Student: The target is the RNA polymerase sigma-70 region 2 domain-containing protein from Ruminococcus gnavus.

Target sequence: MMSKDTDDIKLIKKAIRGNSTAYGYLIEKHRTYLYKMAFLYTKNEQDALDVVGDTVLKGYLQIKTRLCFRHGLHEC

Starting nanobody, numbered sequentially along the chain: EVQLVESGGGLVQAGGSLRLSCVASGITLSGNLLAWYRQPPGNERDWVATILMGFTSYADSVKGRFTVSRDNAKNTLYLQMNSLEPEDTATYYCWDDDNRIWGQGTLVTVSS

Tutor: Every structure and binding outcome here comes from computation, and none from experiment.

Student: What happens with Leu52Ser, Met53Ile, Gly54Asp and Ser57Lys together in the binder's CDR2?

Tutor: They are expected to reduce affinity sharply, so the starting sequence remains the working design. Originally, binder Leu52 lies against target Ser20, Tyr23, Gly24 and Leu57, and binder Met53 against target Gly24 and Tyr25. Binder Gly54 grazes target Arg31, while binder Ser57 hydrogen-bonds to target Asp54. The candidate has no reliable pose. Losing leucine's nonpolar bulk may matter, but the four edits cannot be separated.

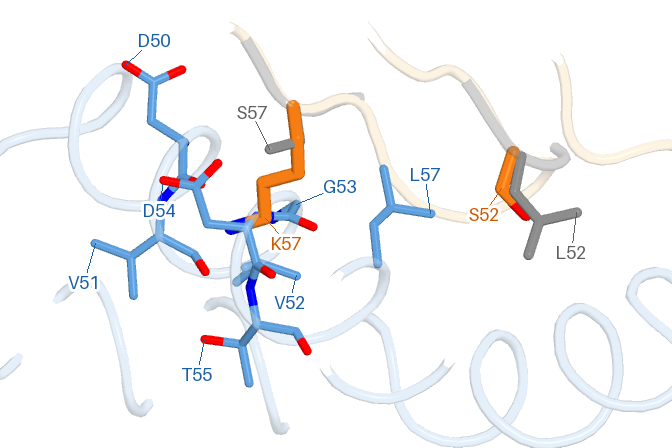
Leu52Ser and Ser57Lys are laid onto the earlier pose near target Gly53, Asp54 and Leu57, with old side chains gray, new ones orange and target residues blue. These views use one predicted model apiece and draw its polar contacts as dashes; the discussion ignores those that don't recur across predictions.

Student: What about Asp97Glu in CDR3?

Tutor: This edit is expected to enhance affinity, and it enters the working design. Both acids form a salt bridge with target Lys64, but glutamate also rests against target Tyr60. Its extra methylene probably lets it reach the ring while keeping the charge pair.

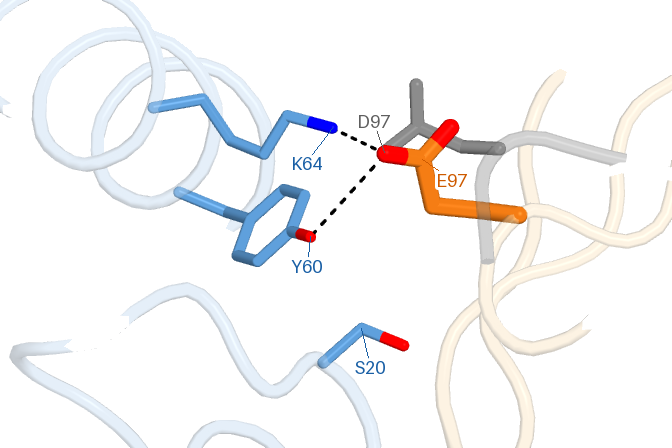
Asp97Glu is shown with target Ser20, Tyr60 and Lys64.

Student: Suppose Leu52Pro, Thr56Ser and Ser57Lys in CDR2 come with Arg100Asp in CDR3.

Tutor: A large reduction in affinity is expected, and none is kept. In the working design, binder Leu52 contacts target Tyr23, Gly24 and Leu57, binder Thr56 is peripheral, and binder Ser57 bonds to target Asp54. Binder Arg100 sits near the similarly charged target Lys64, so an acid there looks attractive. However, the candidate cannot be placed with confidence, and any benefit may be masked by disruption of CDR2.

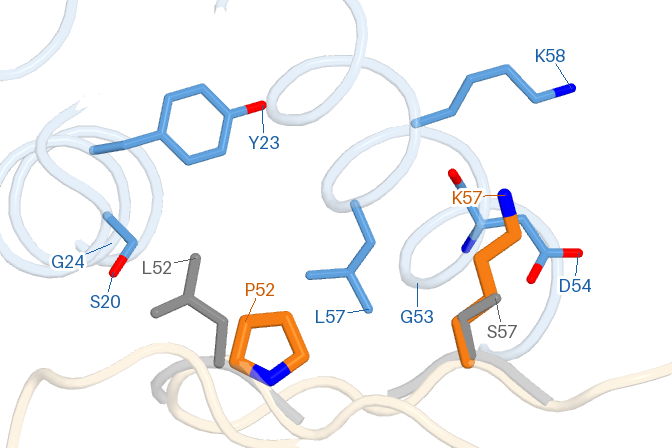
Leu52Pro and Ser57Lys are overlaid on the earlier pose beside target Tyr23, Gly24, Asp54 and Leu57.

Student: How does Leu33Thr in CDR1 fare?

Tutor: It is expected to enhance affinity and is carried forward. Leucine touches target Ser20 and Tyr60 and bonds to Ser20 through its backbone. Threonine keeps that bond and the Tyr60 contact, and adds a side-chain hydrogen bond to Ser20, which may explain the gain. Nearby contacts shift too: binder Asp98 gains a bond to the target's Ser20 backbone, and binder Leu52 trades target Gly24 for Tyr60.

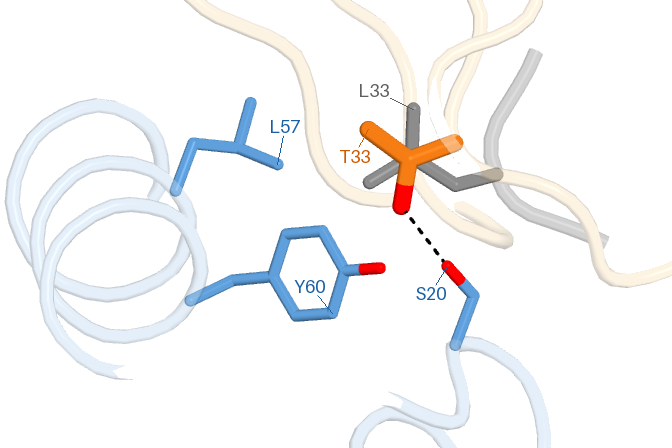
Leu33Thr appears with target Ser20, Leu57 and Tyr60.

Student: And Ser57Asp alone, in CDR2?

Tutor: Predicted affinity falls steeply, so serine stays. Its hydroxyl bonds to target Asp54 while the residue sits against target Leu57. No dependable pose emerges with aspartate, plausibly because it puts a negative charge next to the target's carboxylate.

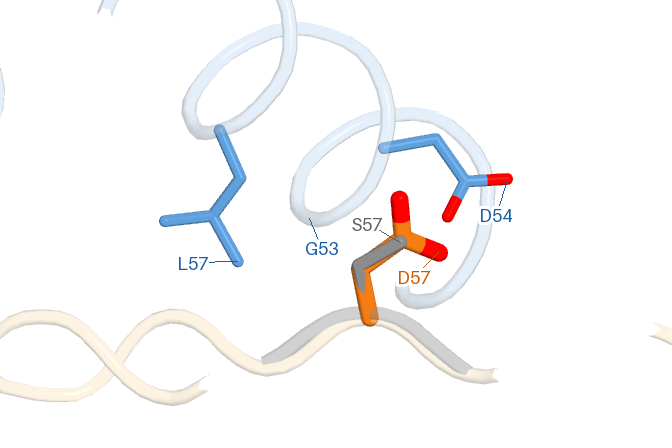
Ser57Asp is placed on the earlier pose near target Gly53, Asp54 and Leu57.

Student: The next candidate spans all three CDRs, with Asn32Thr, Thr33Leu, Gly54Asp and Glu97Pro. What is predicted?

Tutor: Together they are expected to enhance affinity, and this becomes the working design. Binder residue 32 remains marginal near target Ser20, and binder residue 54 has no steady partner. Restoring Leu33 gives up the side-chain bond to target Ser20, while Pro97 still leans on target Lys64 but has no salt bridge. Elsewhere, binder framework Trp47 gains contact with target Lys58 and Leu61, and binder Leu52 returns from target Tyr60 to Gly24. A stiffer CDR3 or better overall packing might outweigh the lost polar contacts, but no single edit can take the credit.

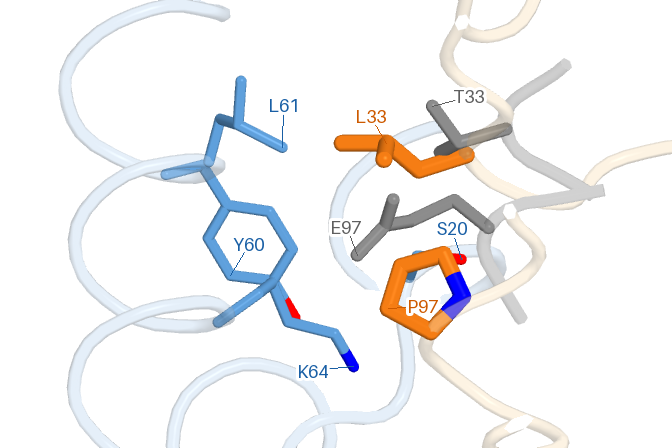
Thr33Leu and Glu97Pro are shown with target Ser20, Tyr60, Leu61 and Lys64.

Student: What does Asp98Glu do in CDR3?

Tutor: It is expected to reduce affinity greatly and is dropped. Binder Asp98 hydrogen-bonds to both the backbone and side chain of target Ser20 and pairs with target Lys64. Glutamate keeps those hydrogen bonds and reaches target Asn19, but the salt bridge disappears, as do binder Trp47's contacts with target Lys58 and Leu61. The shorter acid seems to have the geometry to serve both partners.

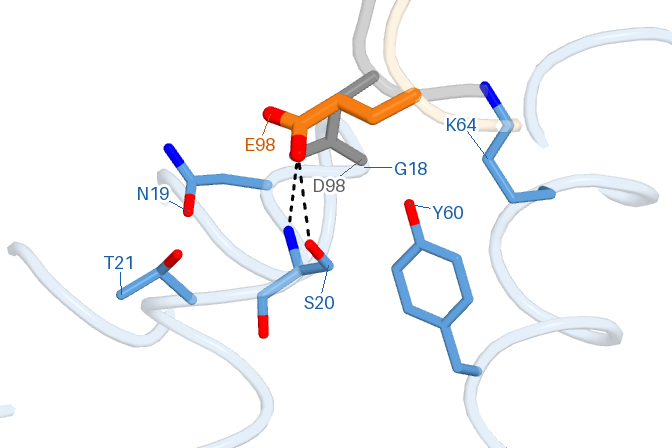
Asp98Glu is drawn among target Asn19, Ser20, Tyr60 and Lys64.

Student: How about Leu34Val in CDR1?

Tutor: Expected affinity is essentially unchanged, and the working design keeps leucine. Neither side chain makes a lasting target contact, which probably explains why this hydrophobic swap is tolerated.

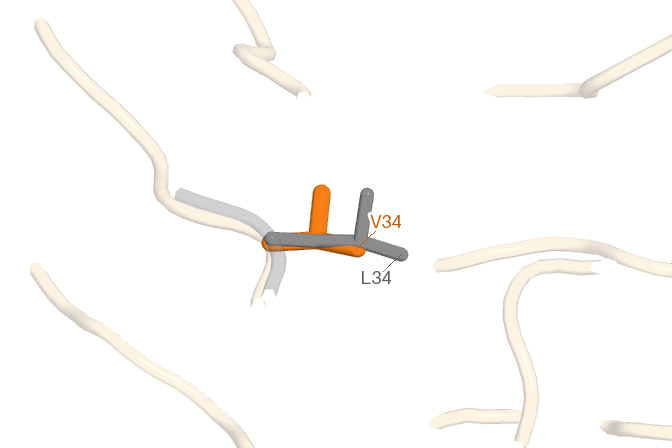
Leu34Val is shown with no target residue close enough to draw.

Student: What comes of pairing Met53Phe in CDR2 with Arg100Trp in CDR3?

Tutor: The pair is expected to enhance affinity, and both join the working design. Binder Phe53 retains methionine's contacts with target Gly24 and Tyr25 and extends to Glu28. Where binder Arg100 touches target Cys76, tryptophan lies against target Cys68 and His71. Binder Trp102 also gains a hydrogen bond to the backbone of target Glu75. The broad rings may cover these helical surfaces more fully, though their separate contributions are unknown.

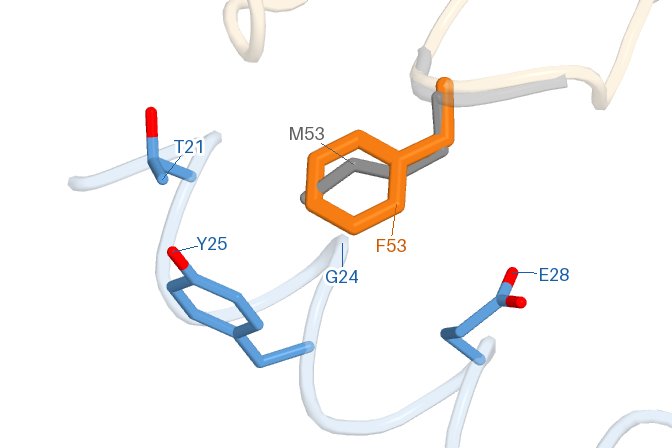
Met53Phe appears beside target Thr21, Gly24, Tyr25 and Glu28.

Student: And if Asp54Gly restores the binder's original CDR2 glycine?

Tutor: That is expected to leave affinity about level, so aspartate remains. It only brushes target Arg31, and glycine has no steady contact. This suggests the acid adds little in the present design, despite the opposite charge nearby.

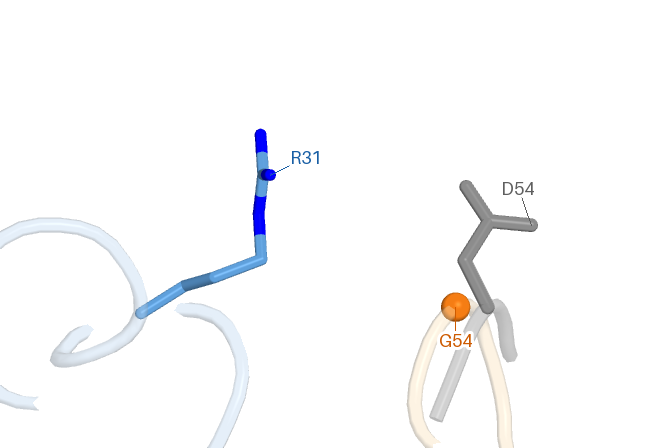
Asp54Gly is shown near target Arg31.

Student: What about Leu52Glu with Phe55Ser, both in CDR2?

Tutor: Affinity is expected to be much reduced, and neither is adopted. Binder Leu52 nestles among target Ser20, Tyr23, Gly24 and Leu57. Binder Phe55 covers target Ile27, Glu28, Arg31, Val52, Val56 and Leu57. The candidate has no trustworthy pose, and a charge and a small hydroxyl are probably poor replacements for this largely nonpolar packing.

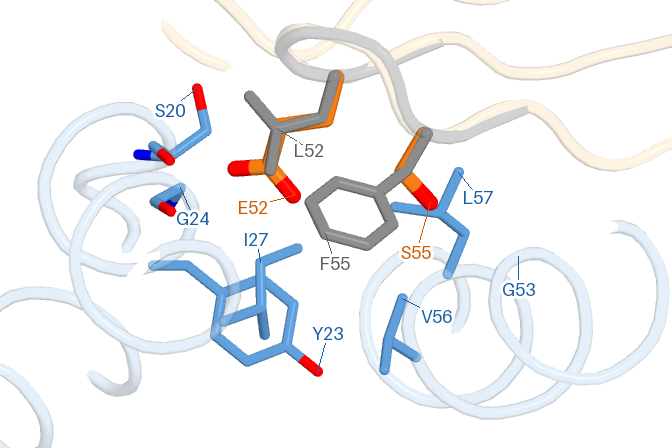
Phe55Ser and Leu52Glu are laid onto the earlier pose near target Tyr23, Ile27, Val56 and Leu57.

Student: Another candidate combines Gly31Pro in CDR1 with Pro97Ser in CDR3. How does it compare?

Tutor: It is expected to reduce affinity markedly, so the working design keeps Gly31 and Pro97. The glycine's backbone hydrogen-bonds to target Thr21, whereas proline merely rests against that residue. Binder Ser97 touches target Lys64 just as Pro97 does, and binder Trp100 slips from target His71 toward Cys76. Proline cannot adopt many of glycine's backbone shapes, which may cost CDR1 its bond, while serine may loosen CDR3. Either edit, or both, could be responsible.

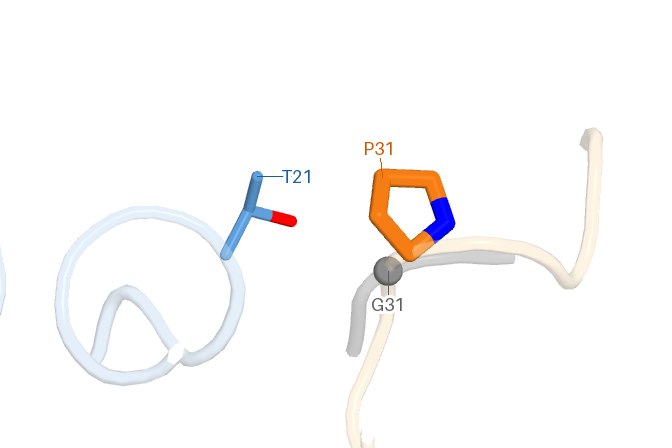
Gly31Pro is drawn next to target Thr21.

Student: Back in CDR2, how do Leu52Phe and Thr56Ala fare?

Tutor: They are expected to reduce affinity substantially, leaving the working design as it is. The model cannot settle on a placement for the candidate. Phenylalanine may be too bulky for leucine's space beside target Tyr23 and Gly24. Alternatively, the loop may need Thr56, although it only skims target Gly53, Asp54 and Leu57.

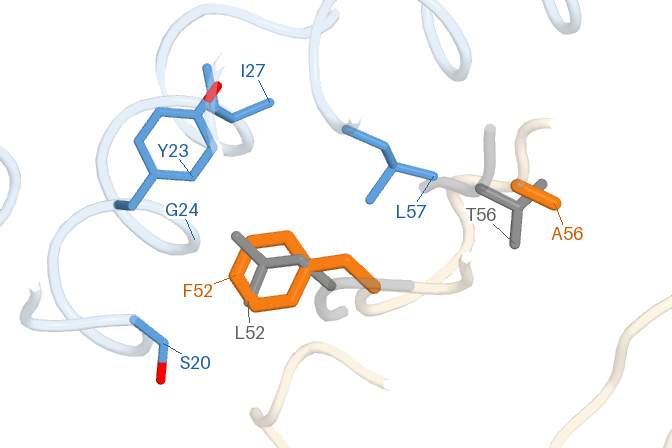
Leu52Phe and Thr56Ala appear with target Ser20, Tyr23, Gly24, Ile27 and Leu57.

Student: What does Phe55Gly do by itself?

Tutor: This edit is expected to reduce affinity severely, and phenylalanine stays. Its ring spans two helical stretches of the target, touching Ile27, Glu28 and Arg31 on one and Val52, Val56 and Leu57 on the other. Glycine has no side chain to fill that space, and the candidate's position becomes uncertain. Since nothing else is edited, the ring looks like a main anchor, though added loop flexibility could also contribute.

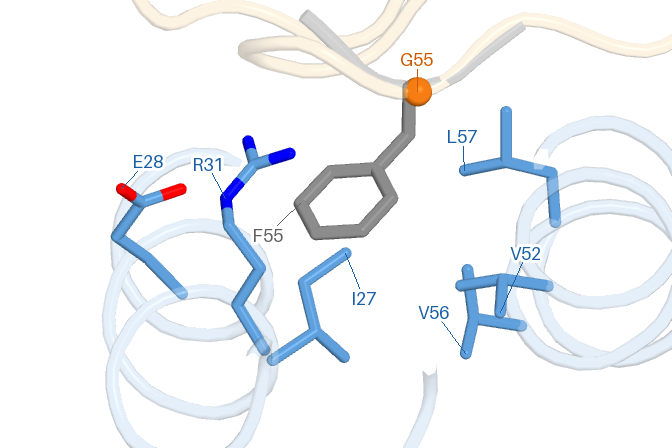
Phe55Gly is overlaid on the earlier pose among target Ile27, Glu28, Arg31, Val52, Val56 and Leu57.

Student: And Thr56Pro, one residue along?

Tutor: A steep drop in affinity is predicted, so it is not carried forward. Threonine makes only glancing contact with target Gly53, Asp54 and Leu57, yet no convincing pose remains with proline. Those light contacts do not explain so large an effect. Proline restricts the backbone and lacks an amide hydrogen, so it may distort the segment that presents binder Phe55 and Ser57.

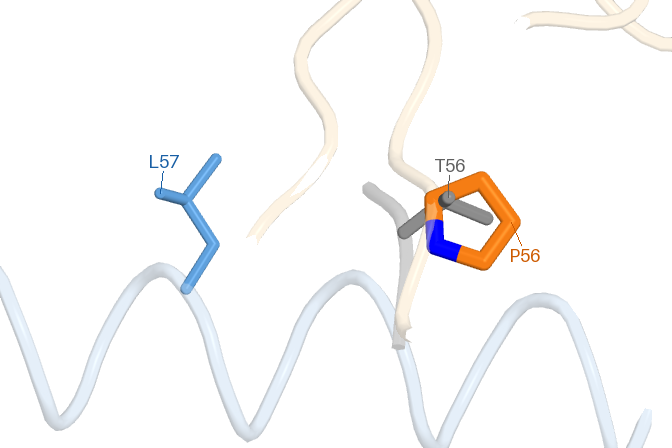
Thr56Pro is shown beside target Leu57.

Student: What if Asp54Glu and Thr56Gly change the residues on either side of binder Phe55?

Tutor: Together they are expected to reduce affinity by a wide margin, and the working design is unchanged. Binder Asp54 just reaches target Arg31, and binder Thr56 lies at the edge of the interface, but the candidate has no well-defined pose. Again, direct contacts offer little explanation. Threonine's branched side chain may steady the loop in a way glycine cannot, although an effect of the longer acid cannot be excluded.

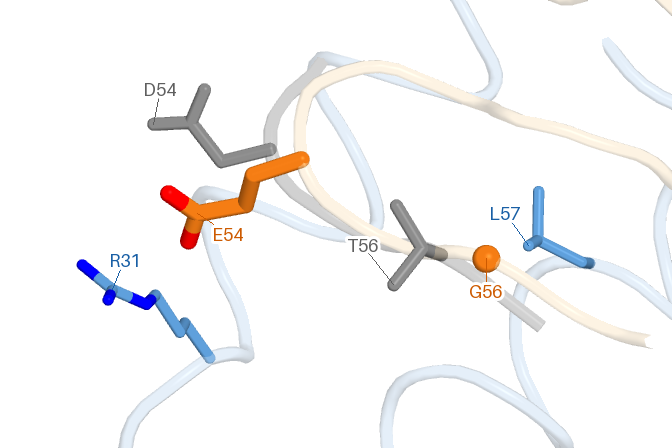
Thr56Gly and Asp54Glu are drawn with target Arg31 and Leu57.

Student: What is predicted for Gly31Ala in CDR1 and Thr50His in CDR2, along with Pro97Asn and Asp98Leu in CDR3?

Tutor: The set is expected to reduce affinity greatly, and none of it is kept. In the working design, binder Gly31 bonds to target Thr21, Thr50 lies against target Leu57, Pro97 meets target Lys64, and Asp98 links target Ser20 and Lys64. The candidate sits differently on the target. Its His50 touches target Gln46 and Leu49 and bonds to target Asp50, its Leu98 rests on target Leu57 and Tyr60, and its Ala31 and Asn97 make only faint contacts. Losing the polar links of Asp98 may release the earlier pose, or the larger histidine may crowd it, but the causes cannot be told apart.

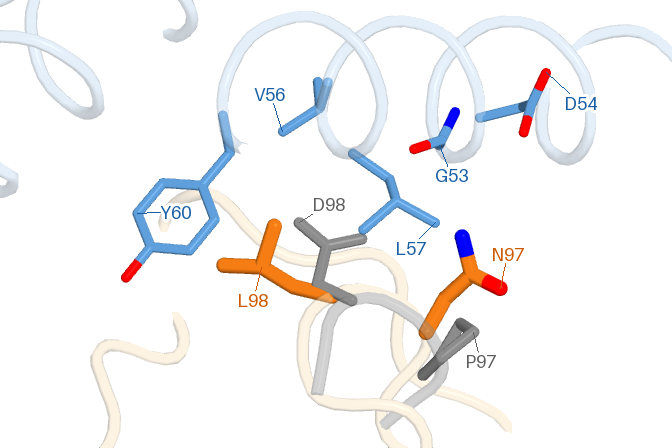
Asp98Leu and Pro97Asn are shown with the old binder laid onto the new pose, near target Gly53, Asp54, Leu57 and Tyr60.

Student: Which design comes out best overall?

Tutor: It is the working design reached with Met53Phe and Arg100Trp, and its predicted affinity is far higher than that of the starting nanobody. The net edits are Asn32Thr, Met53Phe, Gly54Asp, Asp97Pro and Arg100Trp, and the interface is modelled with confidence.

Final sequence: EVQLVESGGGLVQAGGSLRLSCVASGITLSGTLLAWYRQPPGNERDWVATILFDFTSYADSVKGRFTVSRDNAKNTLYLQMNSLEPEDTATYYCWDPDNWIWGQGTLVTVSS

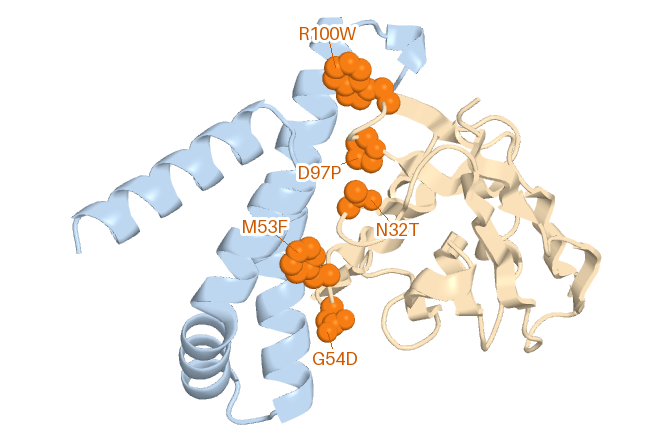
The whole final complex shows the target in pale blue and the binder in pale orange, with side chains that differ from the start as orange spheres.

Student: So what does this target want from a binder?

Tutor: The predictions favor a nonpolar CDR2 core laid across the target's helices. The clearest case is a large ring at binder position 55, over target Ile27, Val52 and Val56. Leucine looks suited to position 52, beside target Tyr23 and Leu57, although every replacement there comes with other edits. Aromatic residues at binder positions 53 and 100 are favored as a pair, reaching target Glu28 on one side and Cys68 and His71 on the other. Binder Trp47 and Trp95 add packing around target Leu61, though neither is varied.

Around that core, the predictions favor short polar side chains: binder Ser57 facing target Asp54, and binder Asp98 joining target Ser20 to Lys64. Binder Gly31 and Leu33 contribute backbone hydrogen bonds to target Thr21 and Ser20, respectively. There is some freedom elsewhere in the binder, since threonine or leucine at 33 and glutamate or proline at 97 each appear in improved candidates, while valine at 34 or glycine at 54 makes little difference.

The predictions argue against an acid at binder position 57, a longer acid at 98, removal of the ring at 55, and proline at 56. Replacing Gly31 or Leu52, or putting lysine at 57, also looks risky, though that evidence comes only from combined edits. Every candidate that alters binder Thr56 fares much worse too, so the predictions favor keeping even this lightly contacting residue, perhaps because it holds the anchors in place.